The target was a DUF7341 domain-containing protein from Microbacteriaceae, and the sequence used may represent just one domain of it.

Target sequence: MTDLLDAVQNLTRPTRSKVLQTNTAGIQCLSDVEQLPLLVQLEAAIKSSMGGASTSGASLAFEGSMLNTAALFEAVKIGSQIKSWCRDQKLLPTKNMGTDLDAWYVATLRTEHATEWETWHVKTLSSWAARIRNMLAPPREREHPEACPVCLSGDWWSPRDGLRYLHPLVTYYRLDDEEMLVDNARSLCRACAATWSPRELAFELEAKGRNTEAIM

Its binding site ran from a loop, G64 to L67, along a helical stretch that included T69, L72, F73, V76, S80, K83, S84 and R87, with K47 off to one side. Facing this surface was a 94-residue minibinder.

Starting design: MSRRGSDDDDDLEDALREALDIFLDLIERHPDRFDEIIDEFERFARHLRRHGFASREYLEAFFDEFERGLVDLSNVTRRQLRRYRRMRRRILRE

Modelled complex:
């Protein structure tokens, strides 16, 4: 197996991953879950926000979006590159990115390629996989220590366990260097369900801090 | 040697046609949410332009193709079409 084949199959083949699931006794355990190919997951993600009725905090923060525009843009970028690679190998692209990429790999075996060519393609394919995984993974969370500027609460009740926790304000974000994904971050109050962009929340908290500091 | 610019544009055009079909399908199925769908389309189009994936002339052709699709849909009103046209003018003016 070559690094190039591994990089292609990372996008085109199902994988198994371990995820935490709560069993019927209420205990969290790791279970193996078969994951669809990343390219299939990317295509499915384009419309997932249209009917995403998940009760997770991240779903609430992103409510109302009919289309995952970031997923669509990545599918266009990756799709156009796969079509270009196929045409370079004199293959006719189809509507199926995974099939086209697999066919491209087989076609590349007909000739020898410089190490630099292989390295560049492995890096490119690996970056696609990383971007897809980042986009599809649950977003990262950053809690804020301040009380909510809307409901003034400093705590919240978790619906999962019925217990009270501090820090109702949370920002959901993904790691990415591109400006588009900065706009994908959202903030939520877990007590009252108010949402903001992170910039809006920062402005509100700064204003509250100035008022608090002036009183003190 | 193939004509590099023309071949790259064909591949991008094919991928973008698939994206157009998604937006048109959303509008056909959810006519009550037209404004939200156009907002999503605007975000997509701005990203294409910002990252240099399409020339201005190509982006105009892309908008023309989407507009033709909107006109062909039986559930798109004249008000909605005017909203789309205002959006495309904004993006092309930039």
């Amino acid at each position: 197996m070559t690094d190039l084949l591994d990089a292609v199959q990372n996008l085109t083949r199902p994988t198994r991953s371990k995820v935490l699931q709560t069993n019927t006794a209420g205990i969290q355990c790791l279970s193996d879950v078969e994951q669809l190919p990343l390219l299939v997951q990317l295509e499915a993600a384009i419309k997932s926000s249209m009917g995403g009725a998940s009760t997770s905090g991240a779903s609430l923060a992103f409510e109302g979006s009919m289309l995952n525009t970031a997923a669509l843009f990545e599918a266009v970028k990756i799709g156009s590159q796969i079509k270009s690679w196929c045409r370079d190998q004199k293959l006719l692209p189809t509507k199926n990115m995974g099939t086209d990429l697999d066919a491209w790999y087989v076609a590349t075996l007909r000739t020898e390629h410089a190490t630099e060519w292989e390295t560049w393609h492995v890096k490119t394919l690996s970056s696609w996989a990383a971007r897809i995984r980042n986009m599809l993974a649950p977003p990262r969370e950053r809690e804020h220590p301040e009380a909510c500027p809307v409901c003034l609460s400093g705590d919240w009740w978790s619906p999962r366990d019925g217990l009270r926790y501090l820090h109702p304000l949370v920002t959901y974000y993904r790691l990415d260097d591109e400006e588009m994904l900065v706009d994908n971050a959202r903030s939520l109050c877990r007590a009252c369900a108010a949402t903001w962009s992170p910039r809006e929340l920062a402005f509100e908290l700064e204003a509250k801090g100035r008022n608090t500091e002036a009183i003190m | 040697m193939s004509r590099r610019g023309s071949d790259d544009d064909d591949d991008l055009e094919d991928a973008l046609r698939e994206a157009l079909d998604i937006f048109l399908d959303l509008i056909e199925r959810h006519p009550d949410r037209f404004d939200e769908i156009i907002d999503e389309f605007e975000r997509f189009a701005r990203h294409l332009r910002r990252h240099g994936f399409a020339s201005r002339e190509y982006l105009e052709a892309f908008f023309d193709e989407f507009e033709r699709g909107l006109v062909d849909l039986s559930n798109v009103t004249r008000r909605q079409l005017r909203r789309y046209r205002r959006m495309r003018r904004r993006i092309l003016r930039e």

All the structures and binding outcomes described here came from computer prediction, and none was measured.

At the outset, the binder laid its first helix across the target's L72, V76 and K83, and its second across L67, T69 and F73. Each candidate carried one substitution in the binder and was compared with the template, meaning the best design up to that point.

The first candidate was D11→P, and predicted affinity rose. Near the start of the first helix, the aspartate had touched the target's K83 and S84, hydrogen bonded to the S84 backbone and formed a salt bridge with R87. Proline gave up those polar bonds and rested against S80, K83, S84 and R87, while the backbone of the binder's D9 picked up a hydrogen bond to R87. Proline often suits the first turn of a helix, and its rigid ring may have settled this end of the binder against the target. This candidate became the template.

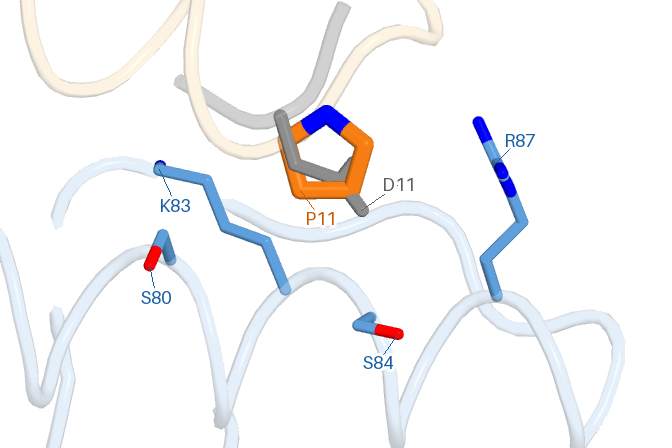
D11→P beside the target's S80, K83, S84 and R87, with the old side chain in gray, the new one in orange and target residues in blue. These views use one predicted model apiece and draw its polar contacts as dashes; some don't hold up in repeat predictions, and the text doesn't count them.

With L48→H, in the second helix, predicted affinity fell. Leucine had packed against the target's F73, whereas histidine only grazed it, and the binder's F44 also lost touch with T69. A flatter, more polar side chain was probably a poorer partner for that phenyl ring, so the template kept its leucine.

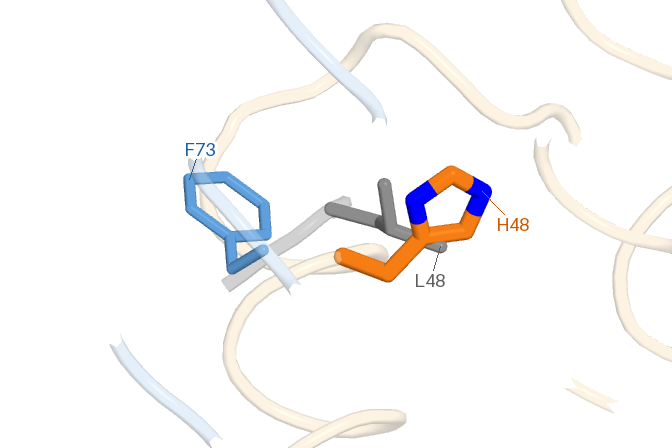
L48→H next to the target's F73.

R50→H left predicted affinity essentially unchanged. This second-helix arginine had formed a salt bridge with the target's E179. Histidine merely brushed M180, which the neighboring binder residue H51 now contacted. Exposed salt bridges compete with water, which may explain why this one seemed dispensable. As with any tie, the template stayed as it was.

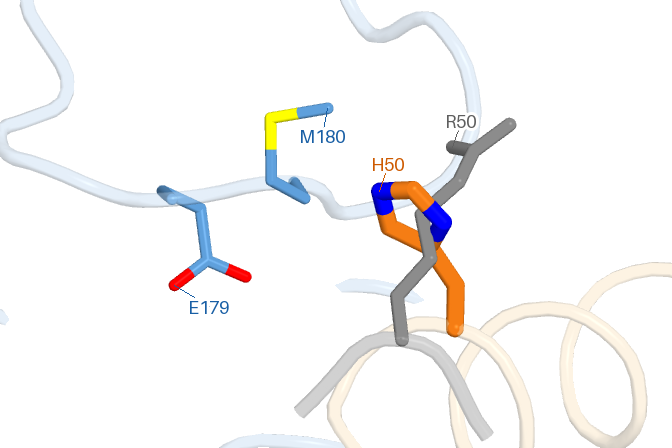
R50→H near the target's E179 and M180.

For L48→E, predicted affinity fell sharply. The complex could no longer be modelled with confidence, so there were no new contacts to interpret. Taken with the histidine result, this suggested that the spot beside the target's F73 needed a nonpolar side chain, and that a charge, costly to strip of water, suited it even less.

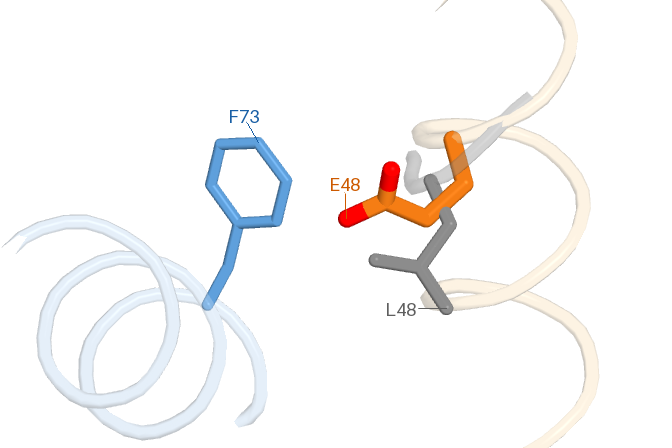
L48→E, laid onto the template's pose, beside the target's F73.

F44→Y brought a large fall in predicted affinity. The phenylalanine, in the middle of the second helix, had nestled among the target's T69, L72, F73 and V76, but the tyrosine version yielded no reliable arrangement of the two proteins. The only chemical difference was a hydroxyl group. Presumably this largely nonpolar patch lacked either the room for it or a hydrogen-bonding partner.

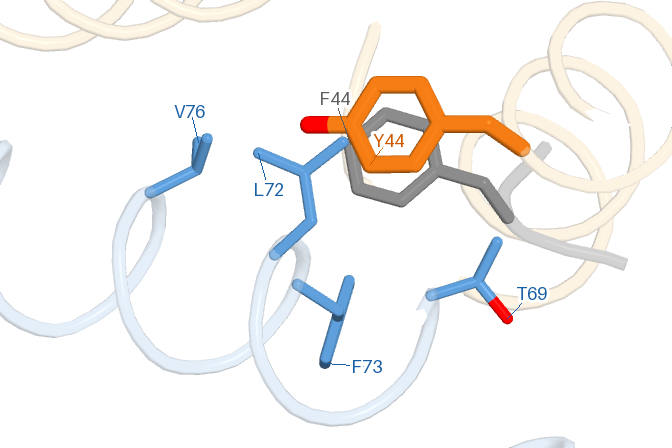
F44→Y among the target's T69, L72, F73 and V76.

Predicted affinity fell with P11→R. Arginine reached the same target residues as proline, S80, K83, S84 and R87, and even added a hydrogen bond to S84. However, it put a positive charge close to R87, and the binder lost both the D9 backbone bond to R87 and the contact between its D14 and the target's K83. Charge repulsion and the loss of proline's rigidity could each have contributed. Proline stayed.

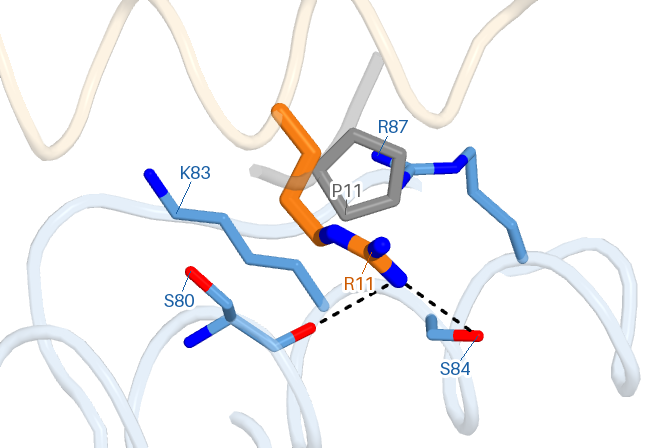
P11→R with the target's S80, K83, S84 and R87.

The next candidate, F44→K, sent predicted affinity steeply down. No trustworthy binding geometry emerged. Lysine has a hydrocarbon stem, but it is thin, flexible and tipped with a charge, so it was unlikely to replace a phenyl ring against the target's L72, F73 and V76.

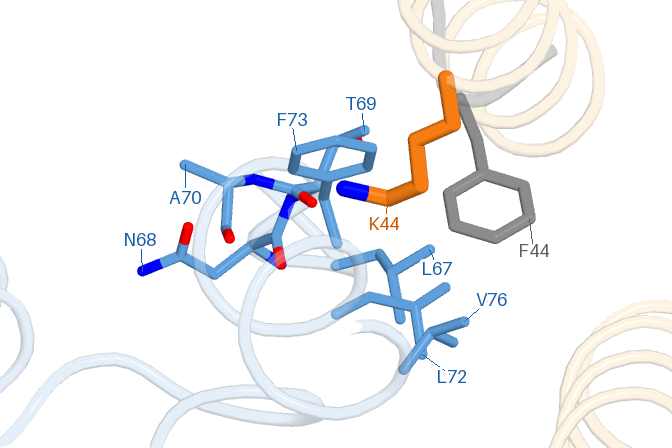
F44→K, superimposed on the template's pose, near the target's T69, L72, F73 and V76.

Under F44→R, predicted affinity also dropped a long way, again without a dependable model of the complex. Arginine's flat guanidinium group can stack on aromatic rings, yet that possibility did not rescue it beside the target's F73. Tyrosine, lysine and arginine all brought polar groups and extra length to this position, and either feature could have been the problem. The template retained F44.

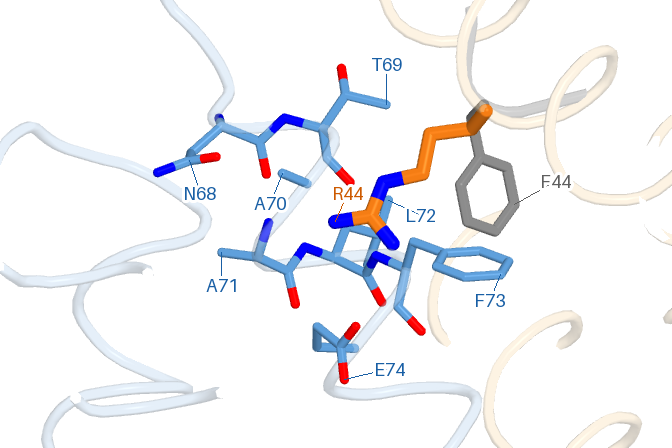
F44→R, placed on the template's pose, near the target's T69, L72 and F73.

E18→Y made no real difference to predicted affinity. In the first helix, the glutamate's salt bridge with the target's K83 gave way to tyrosine packing on the target's I46, while the binder's P11 slipped off S80. The new nonpolar contact may have roughly paid for what was lost, and the glutamate was kept.

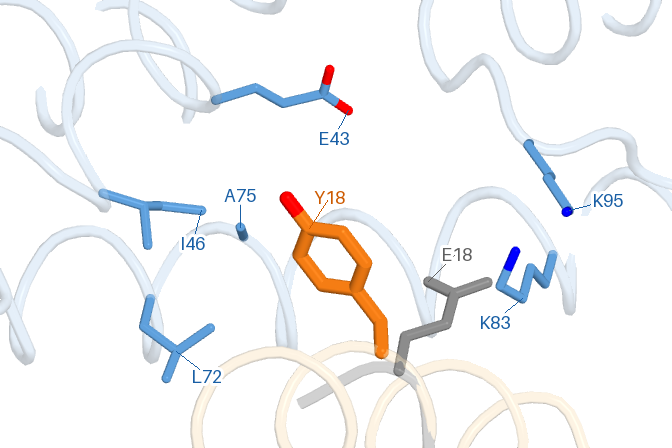
E18→Y with target residues including I46, L72 and K83.

With A15→P, predicted affinity held level. The first-helix alanine had sat against the target's V76 and S80, and proline met V76, G79 and K83. Nearby contacts shuffled: the binder's E13 hydrogen bonded to S80 and its D14 formed a salt bridge with K83, but P11 left S80 and K83, and D9 lost its bond to R87. These gains and losses apparently canceled, and this proline was not adopted.

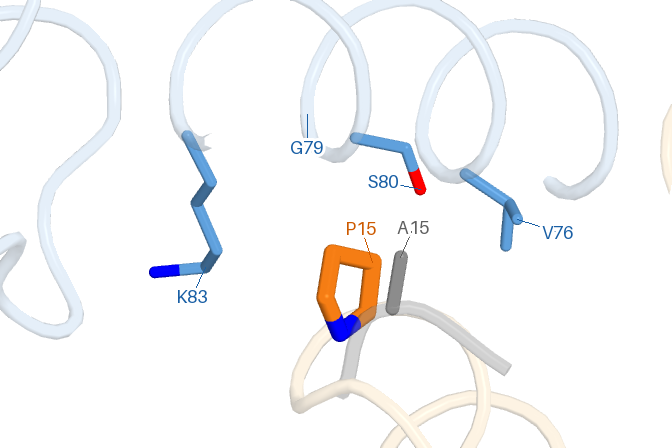
A15→P facing the target's V76, G79, S80 and K83.

H51→Y produced no appreciable shift in predicted affinity. Late in the second helix, both histidine and tyrosine leaned on the target's F73, although with tyrosine the binder's F53 lost its own contact there. The larger ring seemed to redistribute the packing without improving it, so histidine remained.

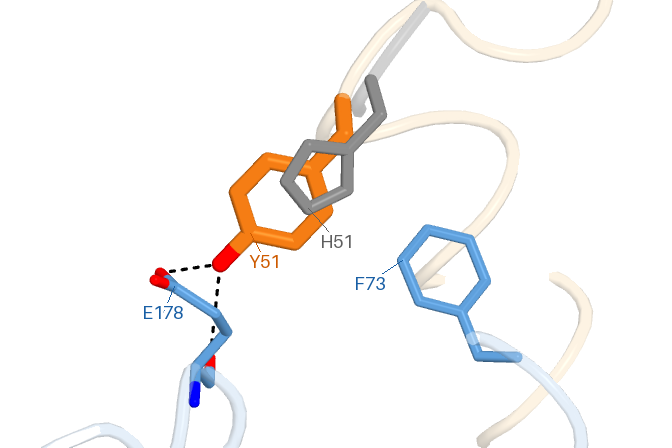
H51→Y near the target's F73 and E178.

Then came E40→D, and predicted affinity rose substantially. In the template, this second-helix glutamate had touched the target's L67 and hydrogen bonded to T69. Aspartate, shorter by one methylene, engaged the target's loop instead: it hydrogen bonded to S65 and to the backbone of M66 and L67, and packed against S65 and L67. Around it, the binder's I22 gained contact with L67, L26 with M66 and E36 with G64, though R33 lost its bond to the G64 backbone.

The charge was the same, so the likely explanation was geometry. A loop can offer backbone NH groups that a helix would keep occupied, and the shorter side chain appeared to place its carboxylate well for them while letting its neighbors close in. This candidate became the template, carrying P11 with it.

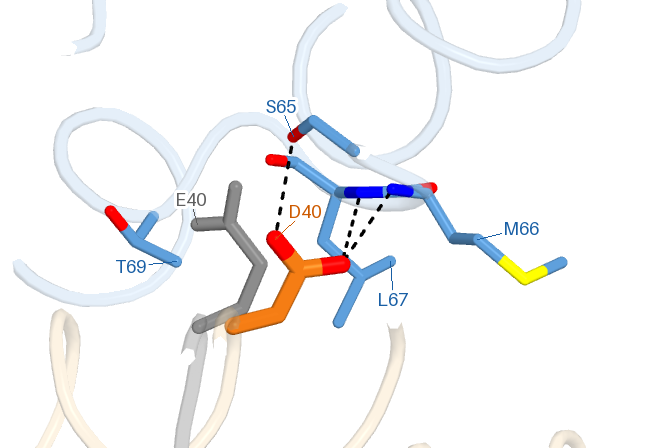
E40→D beside the target's S65, M66, L67 and T69.

E36→R kept predicted affinity about where it was. Both side chains, early in the second helix, lay against the target's G64. Since reversing the charge mattered so little, this contact probably owed little to electrostatics. The substitution was not carried forward.

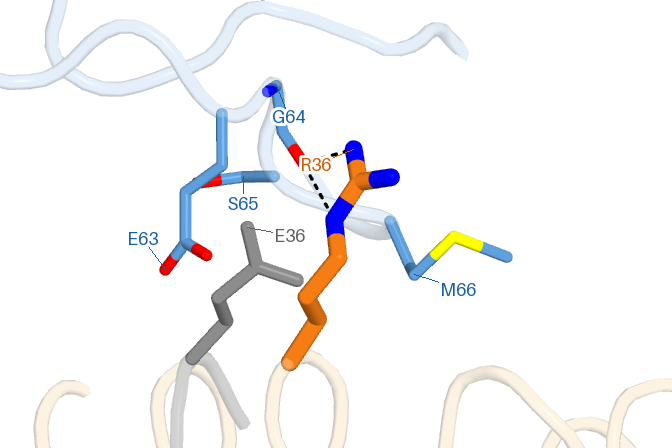
E36→R near the target's E63, G64, S65 and M66.

Predicted affinity was similarly steady with D8→W. In the loop ahead of the first helix, aspartate had scarcely reached the target's R87, whereas tryptophan packed against it. Aromatic rings can pair favorably with arginine, but on a probably mobile stretch of chain the extra contact brought no clear benefit, and the template kept D8.

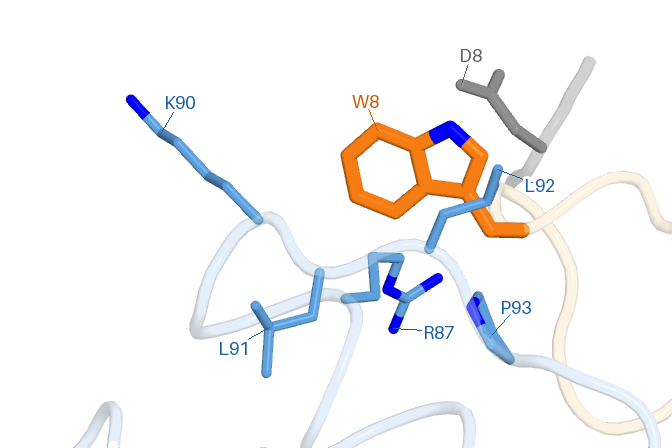
D8→W near the target's R87, K90, L91, L92 and P93.

For H51→E, predicted affinity neither rose nor fell noticeably. Glutamate still touched the target's F73, as histidine had, though the binder's D40 no longer packed on S65 and its F53 left V76. Compare position 48, where glutamate beside the same ring had been so damaging. Position 51 accepted histidine, tyrosine and glutamate alike, which suggested that it lay at the rim, where a polar tip could stay in water. The template was unchanged.

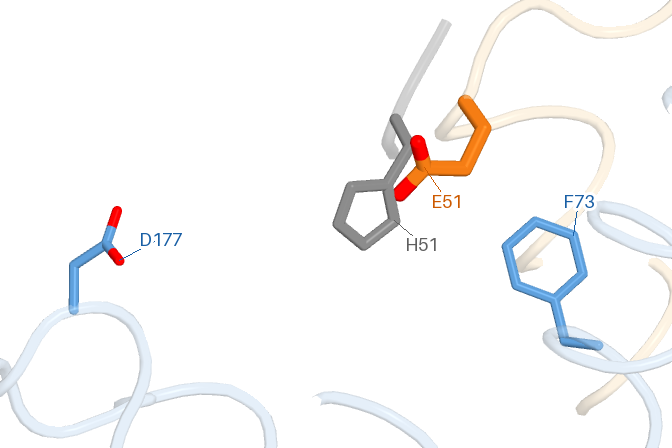
H51→E near the target's F73 and D177.

F23→V had little effect on predicted affinity. This first-helix phenylalanine had packed on the target's L67 and L72, and valine hardly reached either. Meanwhile, the binder's I22 moved from L67 to the target's I46 and K47, and the backbone of the binder's L12 hydrogen bonded to S80. That adjustment may have offset the lost bulk, but it gave no advantage, so F23 stayed.

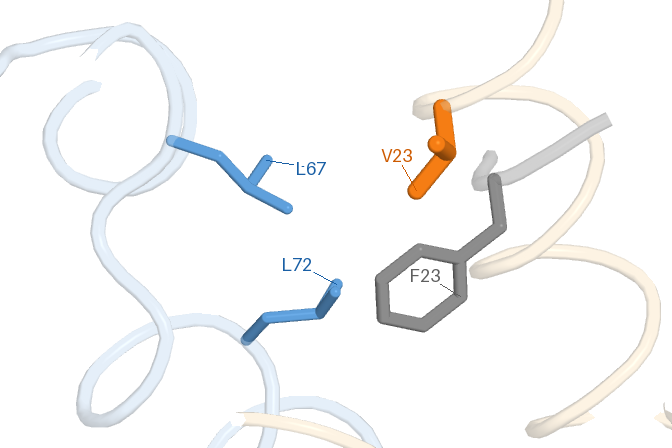
F23→V opposite the target's L67 and L72.

With F53→V, predicted affinity again came out much the same. From the loop after the second helix, phenylalanine had covered the target's F73, V76 and K77. Valine kept F73 and K77, and the binder's L12 backbone gained a bond to S80. A smaller nonpolar group seemed sufficient here, though it did not displace the template.

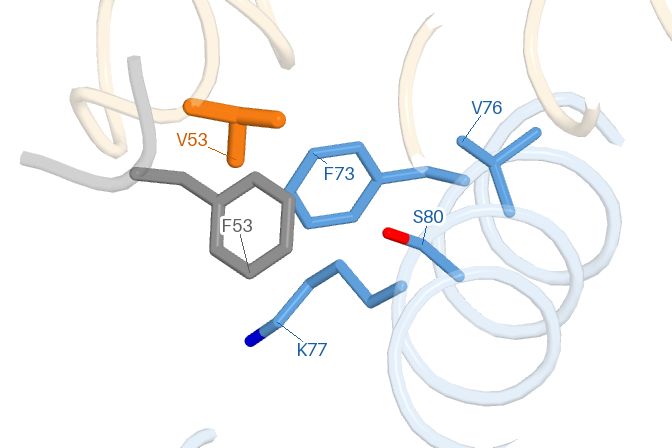
F53→V by the target's F73, V76, K77 and S80.

I22→T made predicted affinity fall. Both first-helix side chains packed on the target's L67, so the contacts alone did not explain the result. Threonine is branched like isoleucine but is smaller and carries a hydroxyl, which plausibly made it a poorer neighbor for a leucine. Isoleucine was retained.

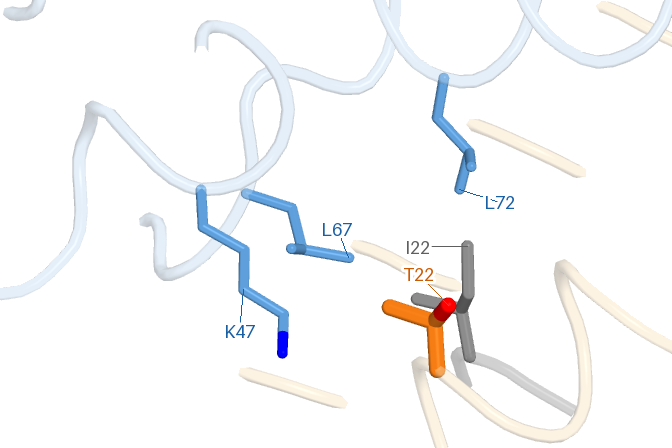
I22→T near the target's K47, L67 and L72.

The best design overall was therefore D11→P + E40→D. Its predicted affinity was far above that of the starting design, and its interface was modelled with confidence.

Final design: MSRRGSDDDDPLEDALREALDIFLDLIERHPDRFDEIIDDFERFARHLRRHGFASREYLEAFFDEFERGLVDLSNVTRRQLRRYRRMRRRILRE

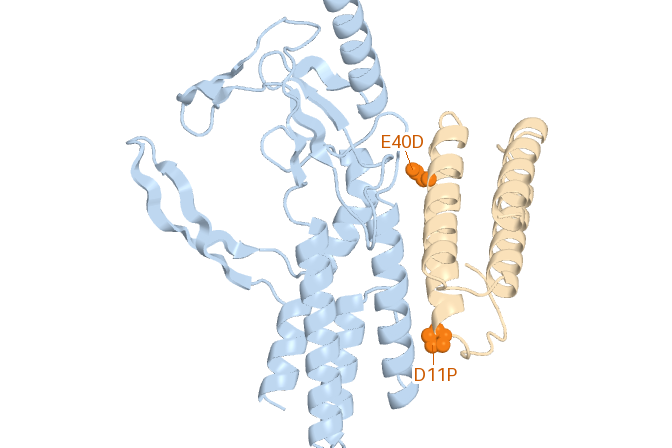
The whole final complex, with the target in pale blue, the binder in pale orange and the side chains that differ from the start as orange spheres.

What, then, did this target want from a binder? At the center, the predictions favored nonpolar side chains: phenylalanine at binder position 44 against the target's L72, F73 and V76, leucine at 48 against F73, and isoleucine at 22 against L67. The things to avoid were polar or charged replacements at these positions, including even an added hydroxyl on F44.

On either side of that center, the predictions favored a close local fit. Binder position 40 did best with a short aspartate bonding to the target's S65 and the backbone of M66 and L67. Position 11 did best with a compact proline against S80, K83 and S84, and arginine, with its positive charge near the target's R87, was the choice to avoid there. Binder positions 8, 15, 18, 23, 36, 50, 51 and 53 tolerated the substitutions tried, but extra bulk or a different charge among them brought no predicted gain.